The target was a glutaredoxin domain-containing protein from Bacteroidota. Its binding site combined a leucine-rich surface, formed by a loop and a helix, with a neighbouring strand and several acidic side chains.

Target sequence: MNKLTIPKFLLFFISTSMMAQIDVSINDSLVLSLPQADSLSDLMPVLFSNQGCGRCVTTENFLQTNGIDFIYLNLEMEENRTIMYQAATRQAGKSNISILYPVIIYKKEVYYGETPLLEFLESLKERIQLYETSRPN

The starting design was a minibinder of 74 residues in three helices: NPERRAAIKAFVDFIEKRQRFLARAKRIPRRLKRALKRRLKSLKRAAKGAKDRRTLKRVFYEFLKVHLTVERNQ

Here is the predicted structure of the unmutated complex.
């Protein structure tokens, strides 16, 4: 194994958020606990997504195209499905609910059945952008 | 800022989980393990010291690269 010049390589990866998000979205095995997802949702949206879901693909593309950083949690992982249901039941205040993918947590609020999807996504984008400009630090 | 502090705590807990896993990992080559240990320590320090959201987001993305590297090598 060759000696690695780490500082130069790390500086290269201090790139635009868009390029970094594409790299992050291929991390199919990321699992969080619900408290971790809640706390990180204050930083950026947490997206529960399934590859076979057209609404999920649309959402991912919308966030990427608009340069919105997000955390990708793959619903093929049972652990992620479990925390998704826990979050949604908490938001609904009951356990017998219909969930329409994708599910998003942002600032601890859980969106689990938003329609029409594009109207919701535009509203979410506006909220994220407003929050970022009012609290830049 | 309580929101940033909570996010930092959650992130530090996640880094520490990776540190504990790495300490016990037997299939990762020694030189790579040492490099990953140094990187996780540096990322934890950077997360604890983050003064704004952009910095914390950047540190999180660098951590995810480490997370992927660990998973590919176990």
């Amino acid at each position: 194994m060759n000696k690695l010049t780490i500082p130069k390589f790390l500086l290269f990866f201090i790139s635009t958020s868009m390029m970094a998000q594409i790299d992050v979205s291929i991390n199919d095995s990321l699992v969080l606990s619900l408290p971790q997802a809640d706390s990180l949702s204050d930083l950026m949206p947490v997206l529960f997504s399934n590859q076979g879901c057209g609404r999920c693909v649309t959402t991912e593309n919308f966030l990427q195209t608009n340069g919105i950083d997000f955390i990708y949690l793959n619903l093929e992982m049972e652990e992620n499905r479990t925390i998704m249901y826990q979050a949604a039941t908490r938001q609904a205040g009951k356990s017998n609910i219909s969930i329409l993918y994708p599910v998003i947590i942002y600032k601890k609020e859980v969106y689990y059945g938003e329609t029409p999807l594009l109207e919701f996504l535009e509203s979410l984008k506006e909220r994220i952008q407003l929050y970022e400009t009012s609290r830049p630090n | 800022n309580p929101e940033r502090r909570a996010a930092i705590k959650a992130f530090v807990d996640f880094i520490e989980k990776r540190q504990r896993f790495l300490a016990r990992a037997k299939r990762i080559p020694r030189r790579l393990k040492r490099a990953l240990k140094r990187r996780l320590k540096s990322l934890k320090r950077a997360a604890k010291g983050a003064k704004d959201r952009r910095t914390l987001k950047r540190v999180f993305y660098e951590f995810l690269k480490v997370h992927l590297t660990v998973e590919r090598n176990q």

All structures and effects on binding described here came from structure prediction, so they are plausible estimates rather than measurements.

In the starting model, the binder's first helix laid Phe14 against target Leu30 and Leu32. Its third helix supplied most of the other contacts, meeting the target's hydrophobic Leu43, Met44 and Ile71 and its acidic Asp69 and Glu132.

The first candidate changed binder Lys57 to Ala and was expected to reduce affinity. From the third helix, the lysine had rested against target Leu43 and Met44 and formed salt bridges with Asp69 and Glu132. Alanine has neither the reach nor the charge to do this, which probably explains why the candidate could not be placed reliably on the target.

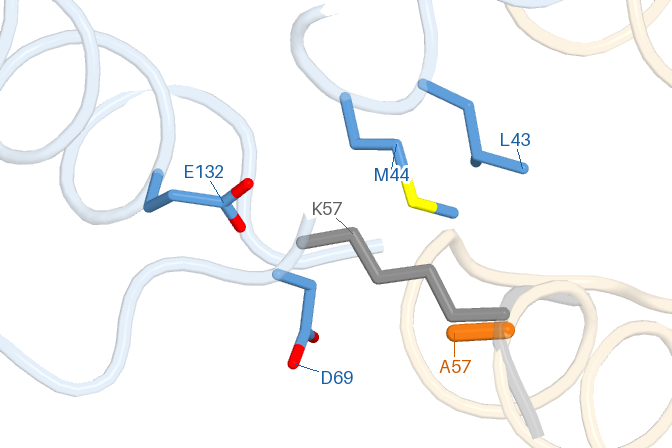
Lys57 to Ala, overlaid on the earlier pose, with the old side chain in gray, the new one in orange and target Leu43, Met44, Asp69 and Glu132 in blue. Only one of the repeated predictions is pictured each time, with dashes for its possible hydrogen bonds; only those that persist from model to model count as bonds in the text.

Changing Phe60 to Met, also in the third helix, was expected to lower affinity. The phenylalanine had leaned on target Ile71, and a flexible methionine may have covered that surface less well than a rigid ring. The new pose was too uncertain to confirm this.

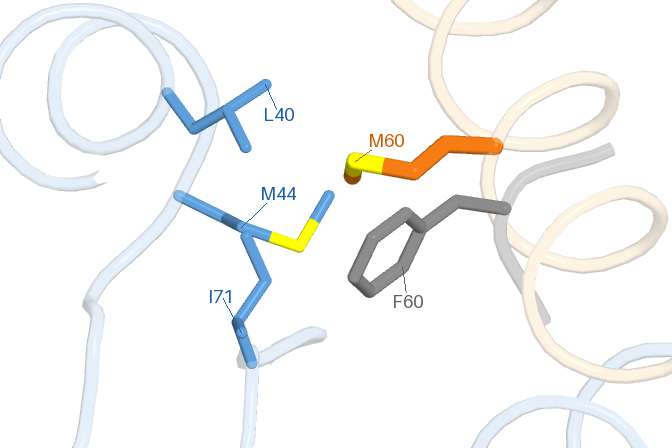
Phe60 to Met beside target Leu40, Met44 and Ile71.

With Lys57 to Val, predicted affinity fell below that of the start, and no dependable pose emerged. Valine offers more hydrophobic surface than alanine, but it cannot replace the salt bridges to target Asp69 and Glu132 either.

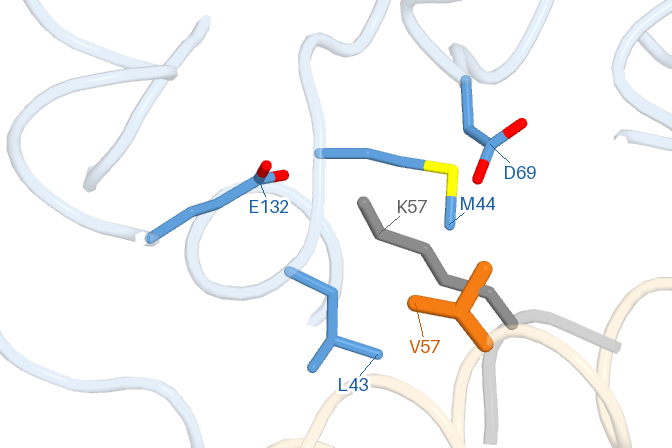
Lys57 to Val with target Leu43, Met44, Asp69 and Glu132.

Arg31 to Lys, in the second helix, was expected to leave affinity about the same. The positive charge was preserved and neither side chain made a lasting contact with the target. The starting design stayed in place.

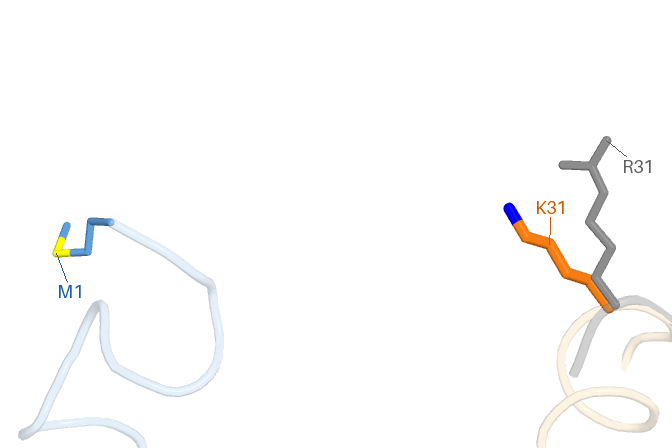
Arg31 to Lys, shown with target Met1.

In the first helix, Glu3 to Arg was expected to reduce affinity. The glutamate had sat close to the like charge of target Asp42, but it had also made a hydrogen bond to Tyr131 and a salt bridge with Arg135. Reversing the charge plausibly turned that bridge into a repulsion, although the candidate's placement was unresolved.

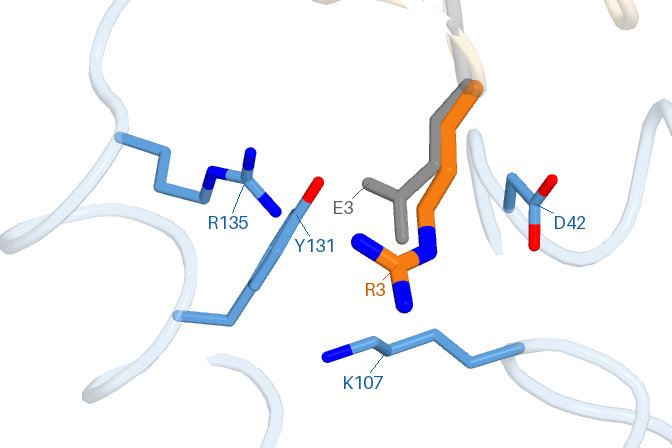
Glu3 to Arg, overlaid on the earlier pose, near target Asp42, Tyr131 and Arg135.

A loss of affinity was predicted for Arg53 to Leu. This third-helix arginine had hydrogen-bonded to the backbone of target Asp42 and Leu43, paired with Glu132, and lain against Leu43, Tyr131 and Asn137. Leucine could offer only the nonpolar part of that network, a likely reason why it gave no trustworthy pose.

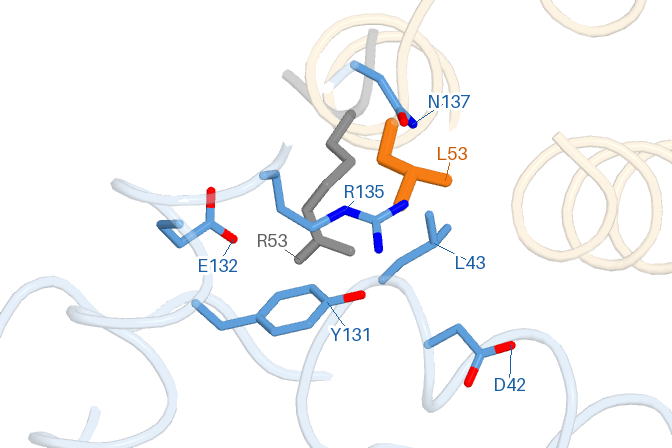
Arg53 to Leu among target Asp42, Leu43, Tyr131, Glu132 and Asn137.

Arg39 to Asn made little difference to expected affinity and was not kept. The modelled pose shifted, but this second-helix position had no consistent target partner before or after.

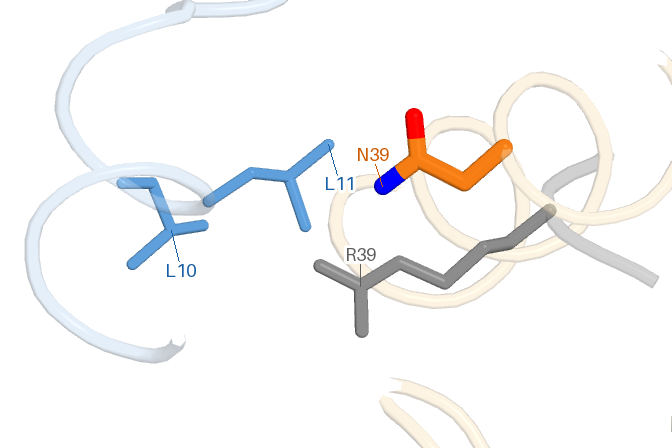
Arg39 to Asn, shown with target Leu10 and Leu11.

Ala7 to Ile, in the first helix, was expected to enhance affinity greatly. Alanine had only grazed target Ser39 and Leu40, whereas isoleucine settled against Asp42 and Leu43, and binder Phe14 gained a contact with target Leu40. The larger, branched side chain apparently filled a gap between the two helices. This candidate became the best design so far.

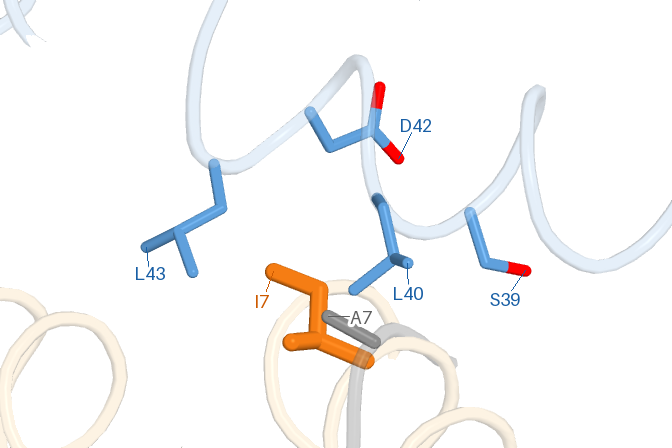
Ala7 to Ile facing target Ser39, Leu40, Asp42 and Leu43.

On that background, Leu56 to Ile left predicted affinity essentially unchanged. Either isomer reached target Leu43 from the third helix. Binder Phe11 lost its contacts with target Leu40 and Leu43, and Phe14 its contact with Leu40, at no evident cost. Leucine was retained.

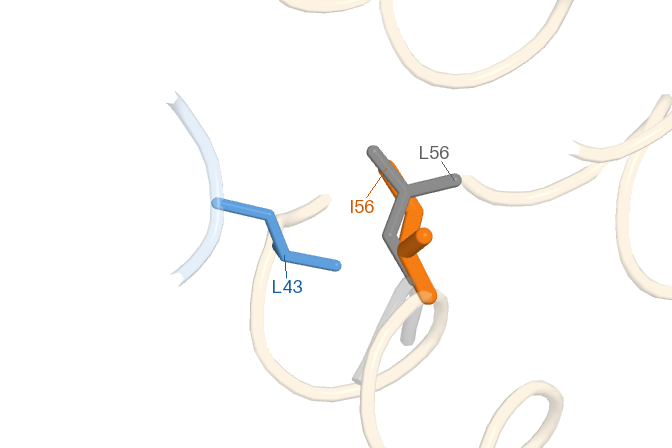
Leu56 to Ile next to target Leu43.

Replacing Phe60 with Leu was expected to reduce affinity. Leucine still touched target Met44 and Ile71, as the ring had, but binder Phe14 came away from target Gln36 and Leu40. Together with the methionine result, this suggested that the ring's size and shape helped seat the binder in a way that hydrophobicity alone did not.

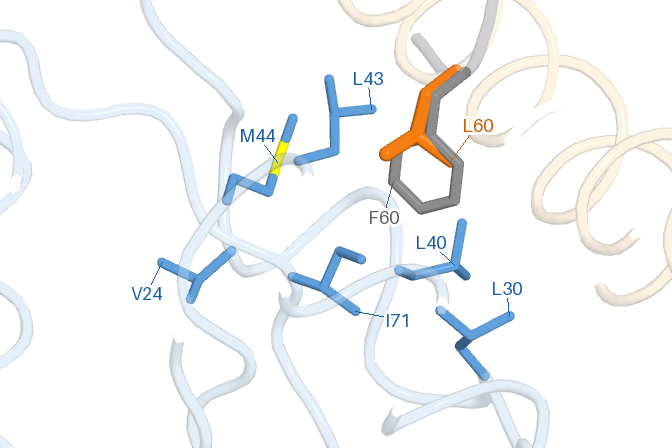
Phe60 to Leu amid target Leu40, Leu43, Met44 and Ile71.

For Lys57 to Phe, expected affinity dropped sharply relative to the best design so far, and the binding mode became uncertain. A ring might cover target Leu43 as the lysine's hydrocarbon stem had, but it could not pair with Asp69 or Glu132. Bulk seemed to be no substitute for charge.

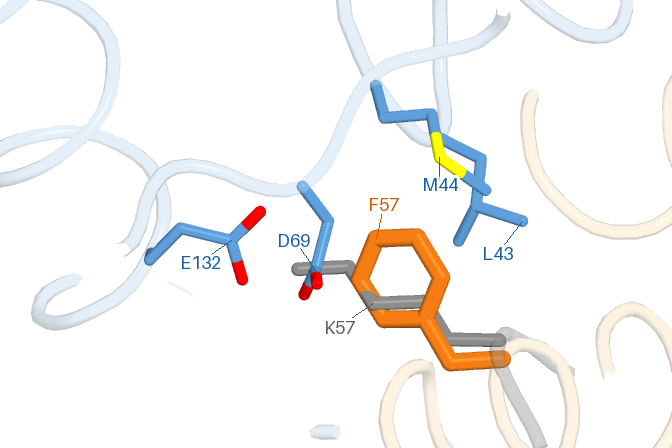
Lys57 to Phe, overlaid on the earlier pose, with target Leu43, Met44, Asp69 and Glu132.

Lys57 to Val, now tried alongside Ile7, was expected to reduce affinity by a large margin. It again removed the charge that paired with target Asp69 and Glu132, and again yielded no reliable pose. Better packing in the first helix evidently could not compensate.

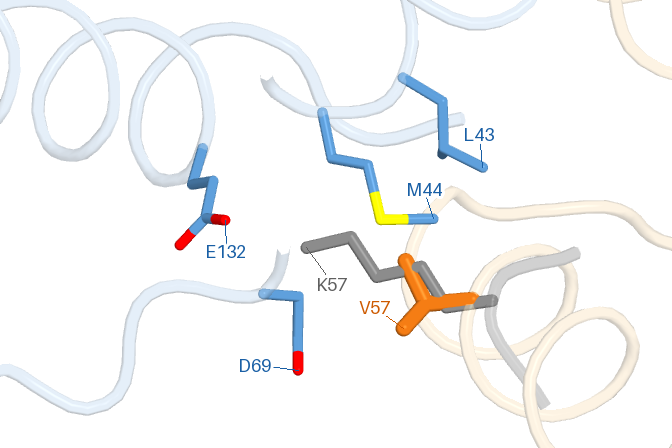
Lys57 to Val near target Leu43, Met44, Asp69 and Glu132.

The third-helix substitution Tyr61 to Arg was expected to enhance affinity and was carried forward. Tyrosine had lain against target Asp69 and hydrogen-bonded to it. Arginine only brushed that residue, and binder Lys57 lost both its packing and its salt bridge there. These contacts did not explain the gain, though an added positive charge near an acidic patch may have helped.

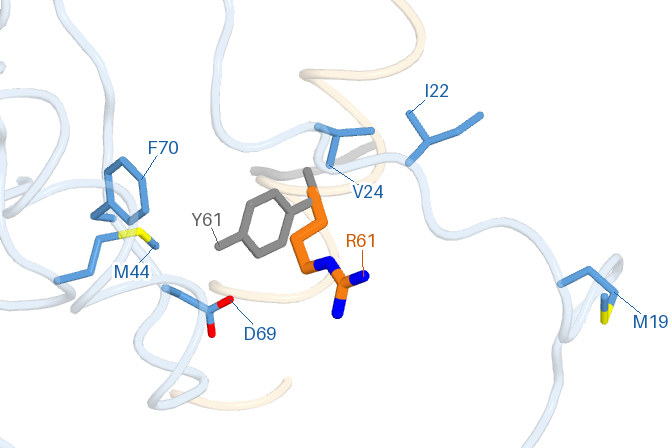
Tyr61 to Arg with target Val24, Met44, Asp69 and Phe70.

Predicted affinity rose when Phe11 was changed to Ile, making this the best design so far. The first-helix ring had touched target Leu40 and Leu43, while isoleucine touched only Leu40. Binder Phe60 meanwhile traded target Met44 for Leu40, so the smaller side chain may have let the hydrophobic residues fit together more comfortably.

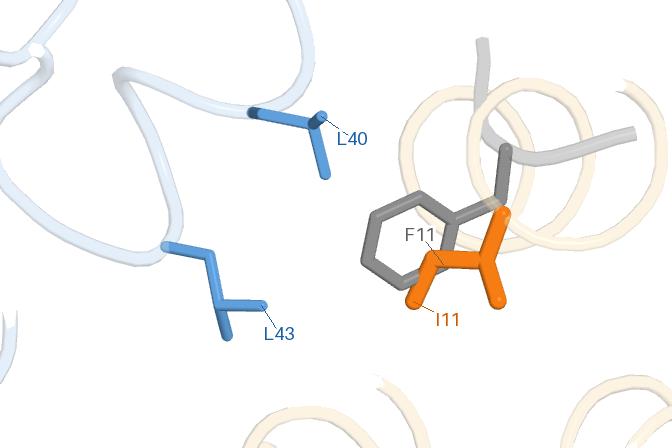
Phe11 to Ile beside target Leu40 and Leu43.

Ala35 to Arg was expected to be neutral for affinity and was not adopted. As at the other second-helix positions tested, neither residue engaged the target consistently, so the added charge presumably had no partner.

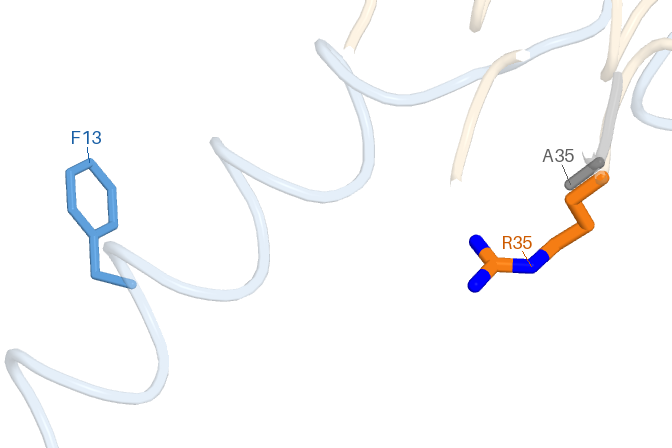
Ala35 to Arg, shown with target Phe13.

Exchanging Phe14 for Gln was expected to enhance affinity, and the substitution was kept. The ring had spread over target Leu30, Val31, Leu32, Gln36 and Leu40. Glutamine stayed against Leu32 and Gln36 and added hydrogen bonds to Gln36 and the Val31 backbone, which may have suited the polar groups at this edge of the patch.

Other contacts moved too and could have contributed. Binder Ile7 reached target Ser39, Lys57 returned to target Asp69, and His67 formed a hydrogen bond with target Asn27, while binder Glu3, Ile7 and Arg53 lost contacts with target Asp42.

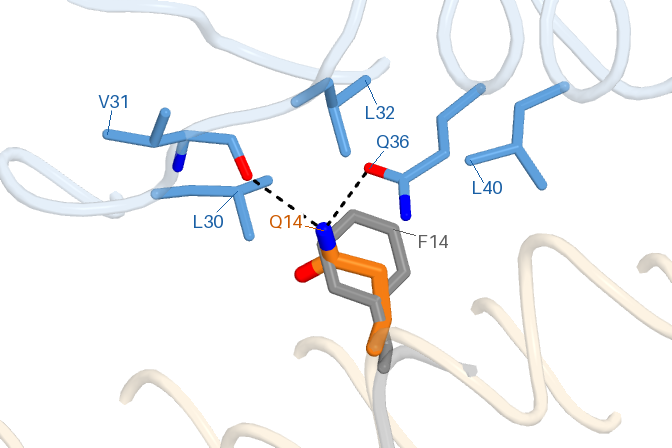
Phe14 to Gln among target Leu30, Val31, Leu32, Gln36 and Leu40.

No appreciable change in affinity was expected from Arg61 to Lys. In the best design so far, the arginine had come to form a salt bridge with target Asp69, and lysine kept that bridge while also resting against the aspartate. Either cation appeared to serve, and arginine remained.

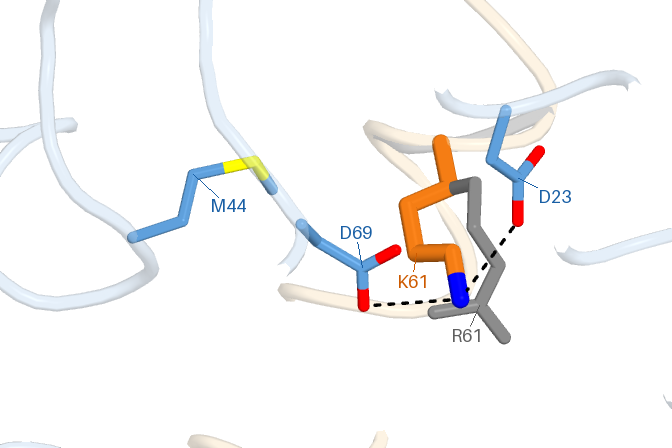
Arg61 to Lys, with the earlier binder overlaid on the new pose, near target Asp23, Met44 and Asp69.

Arg54 to Glu, in the third helix, left expected affinity roughly level and was not retained. The arginine had no regular target partner, whereas glutamate approached the like charge of target Glu132. Binder Glu3 and Ile7 regained target Asp42, and Glu3 hydrogen-bonded to Tyr131. In return, binder Ile7, Lys57 and Leu68 lost their packing against target Ser39, Asp69 and Asn27, respectively. The gains and losses may have cancelled.

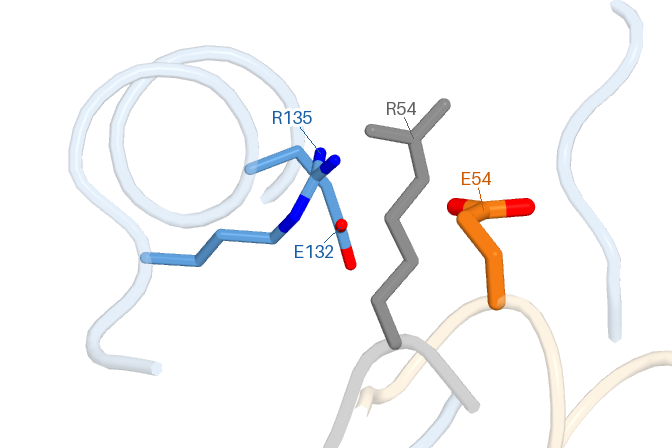
Arg54 to Glu near target Glu132 and Arg135.

The best design overall combined Ala7 to Ile, Phe11 to Ile, Phe14 to Gln and Tyr61 to Arg. Its interface was modelled with confidence, and its predicted affinity was far above that of the start.

Final sequence: NPERRAIIKAIVDQIEKRQRFLARAKRIPRRLKRALKRRLKSLKRAAKGAKDRRTLKRVFREFLKVHLTVERNQ

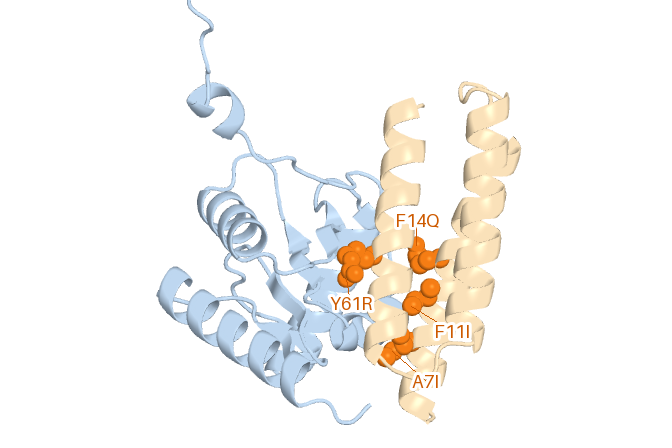
The final complex, with the target in pale blue, the binder in pale orange and the side chains that differ from the start as orange spheres.

Overall, the predictions favored a closely fitted hydrophobic centre over target Leu40 and Leu43. On the binder, that meant isoleucine at position 7, which gave the largest gain, isoleucine at 11, and leucine or isoleucine at 56. Phenylalanine at 60 spanned target Leu40 and Ile71 and was preferred to methionine or leucine.

Around that centre, they favored polar side chains with specific partners: glutamine at 14 for target Val31 and Gln36, arginine at 53 for Tyr131, lysine at 57 for Glu132, and arginine or lysine at 61 for Asp69. Binder His67, Leu68 and Glu71 also hydrogen-bonded to the target loop at Asn27 and Ser29, but were never varied. The second-helix substitutions made little difference. The changes to avoid, according to the predictions, were replacing Arg53 or Lys57 with a nonpolar residue, removing the ring at position 60 and, at least in the starting design, reversing the charge of Glu3.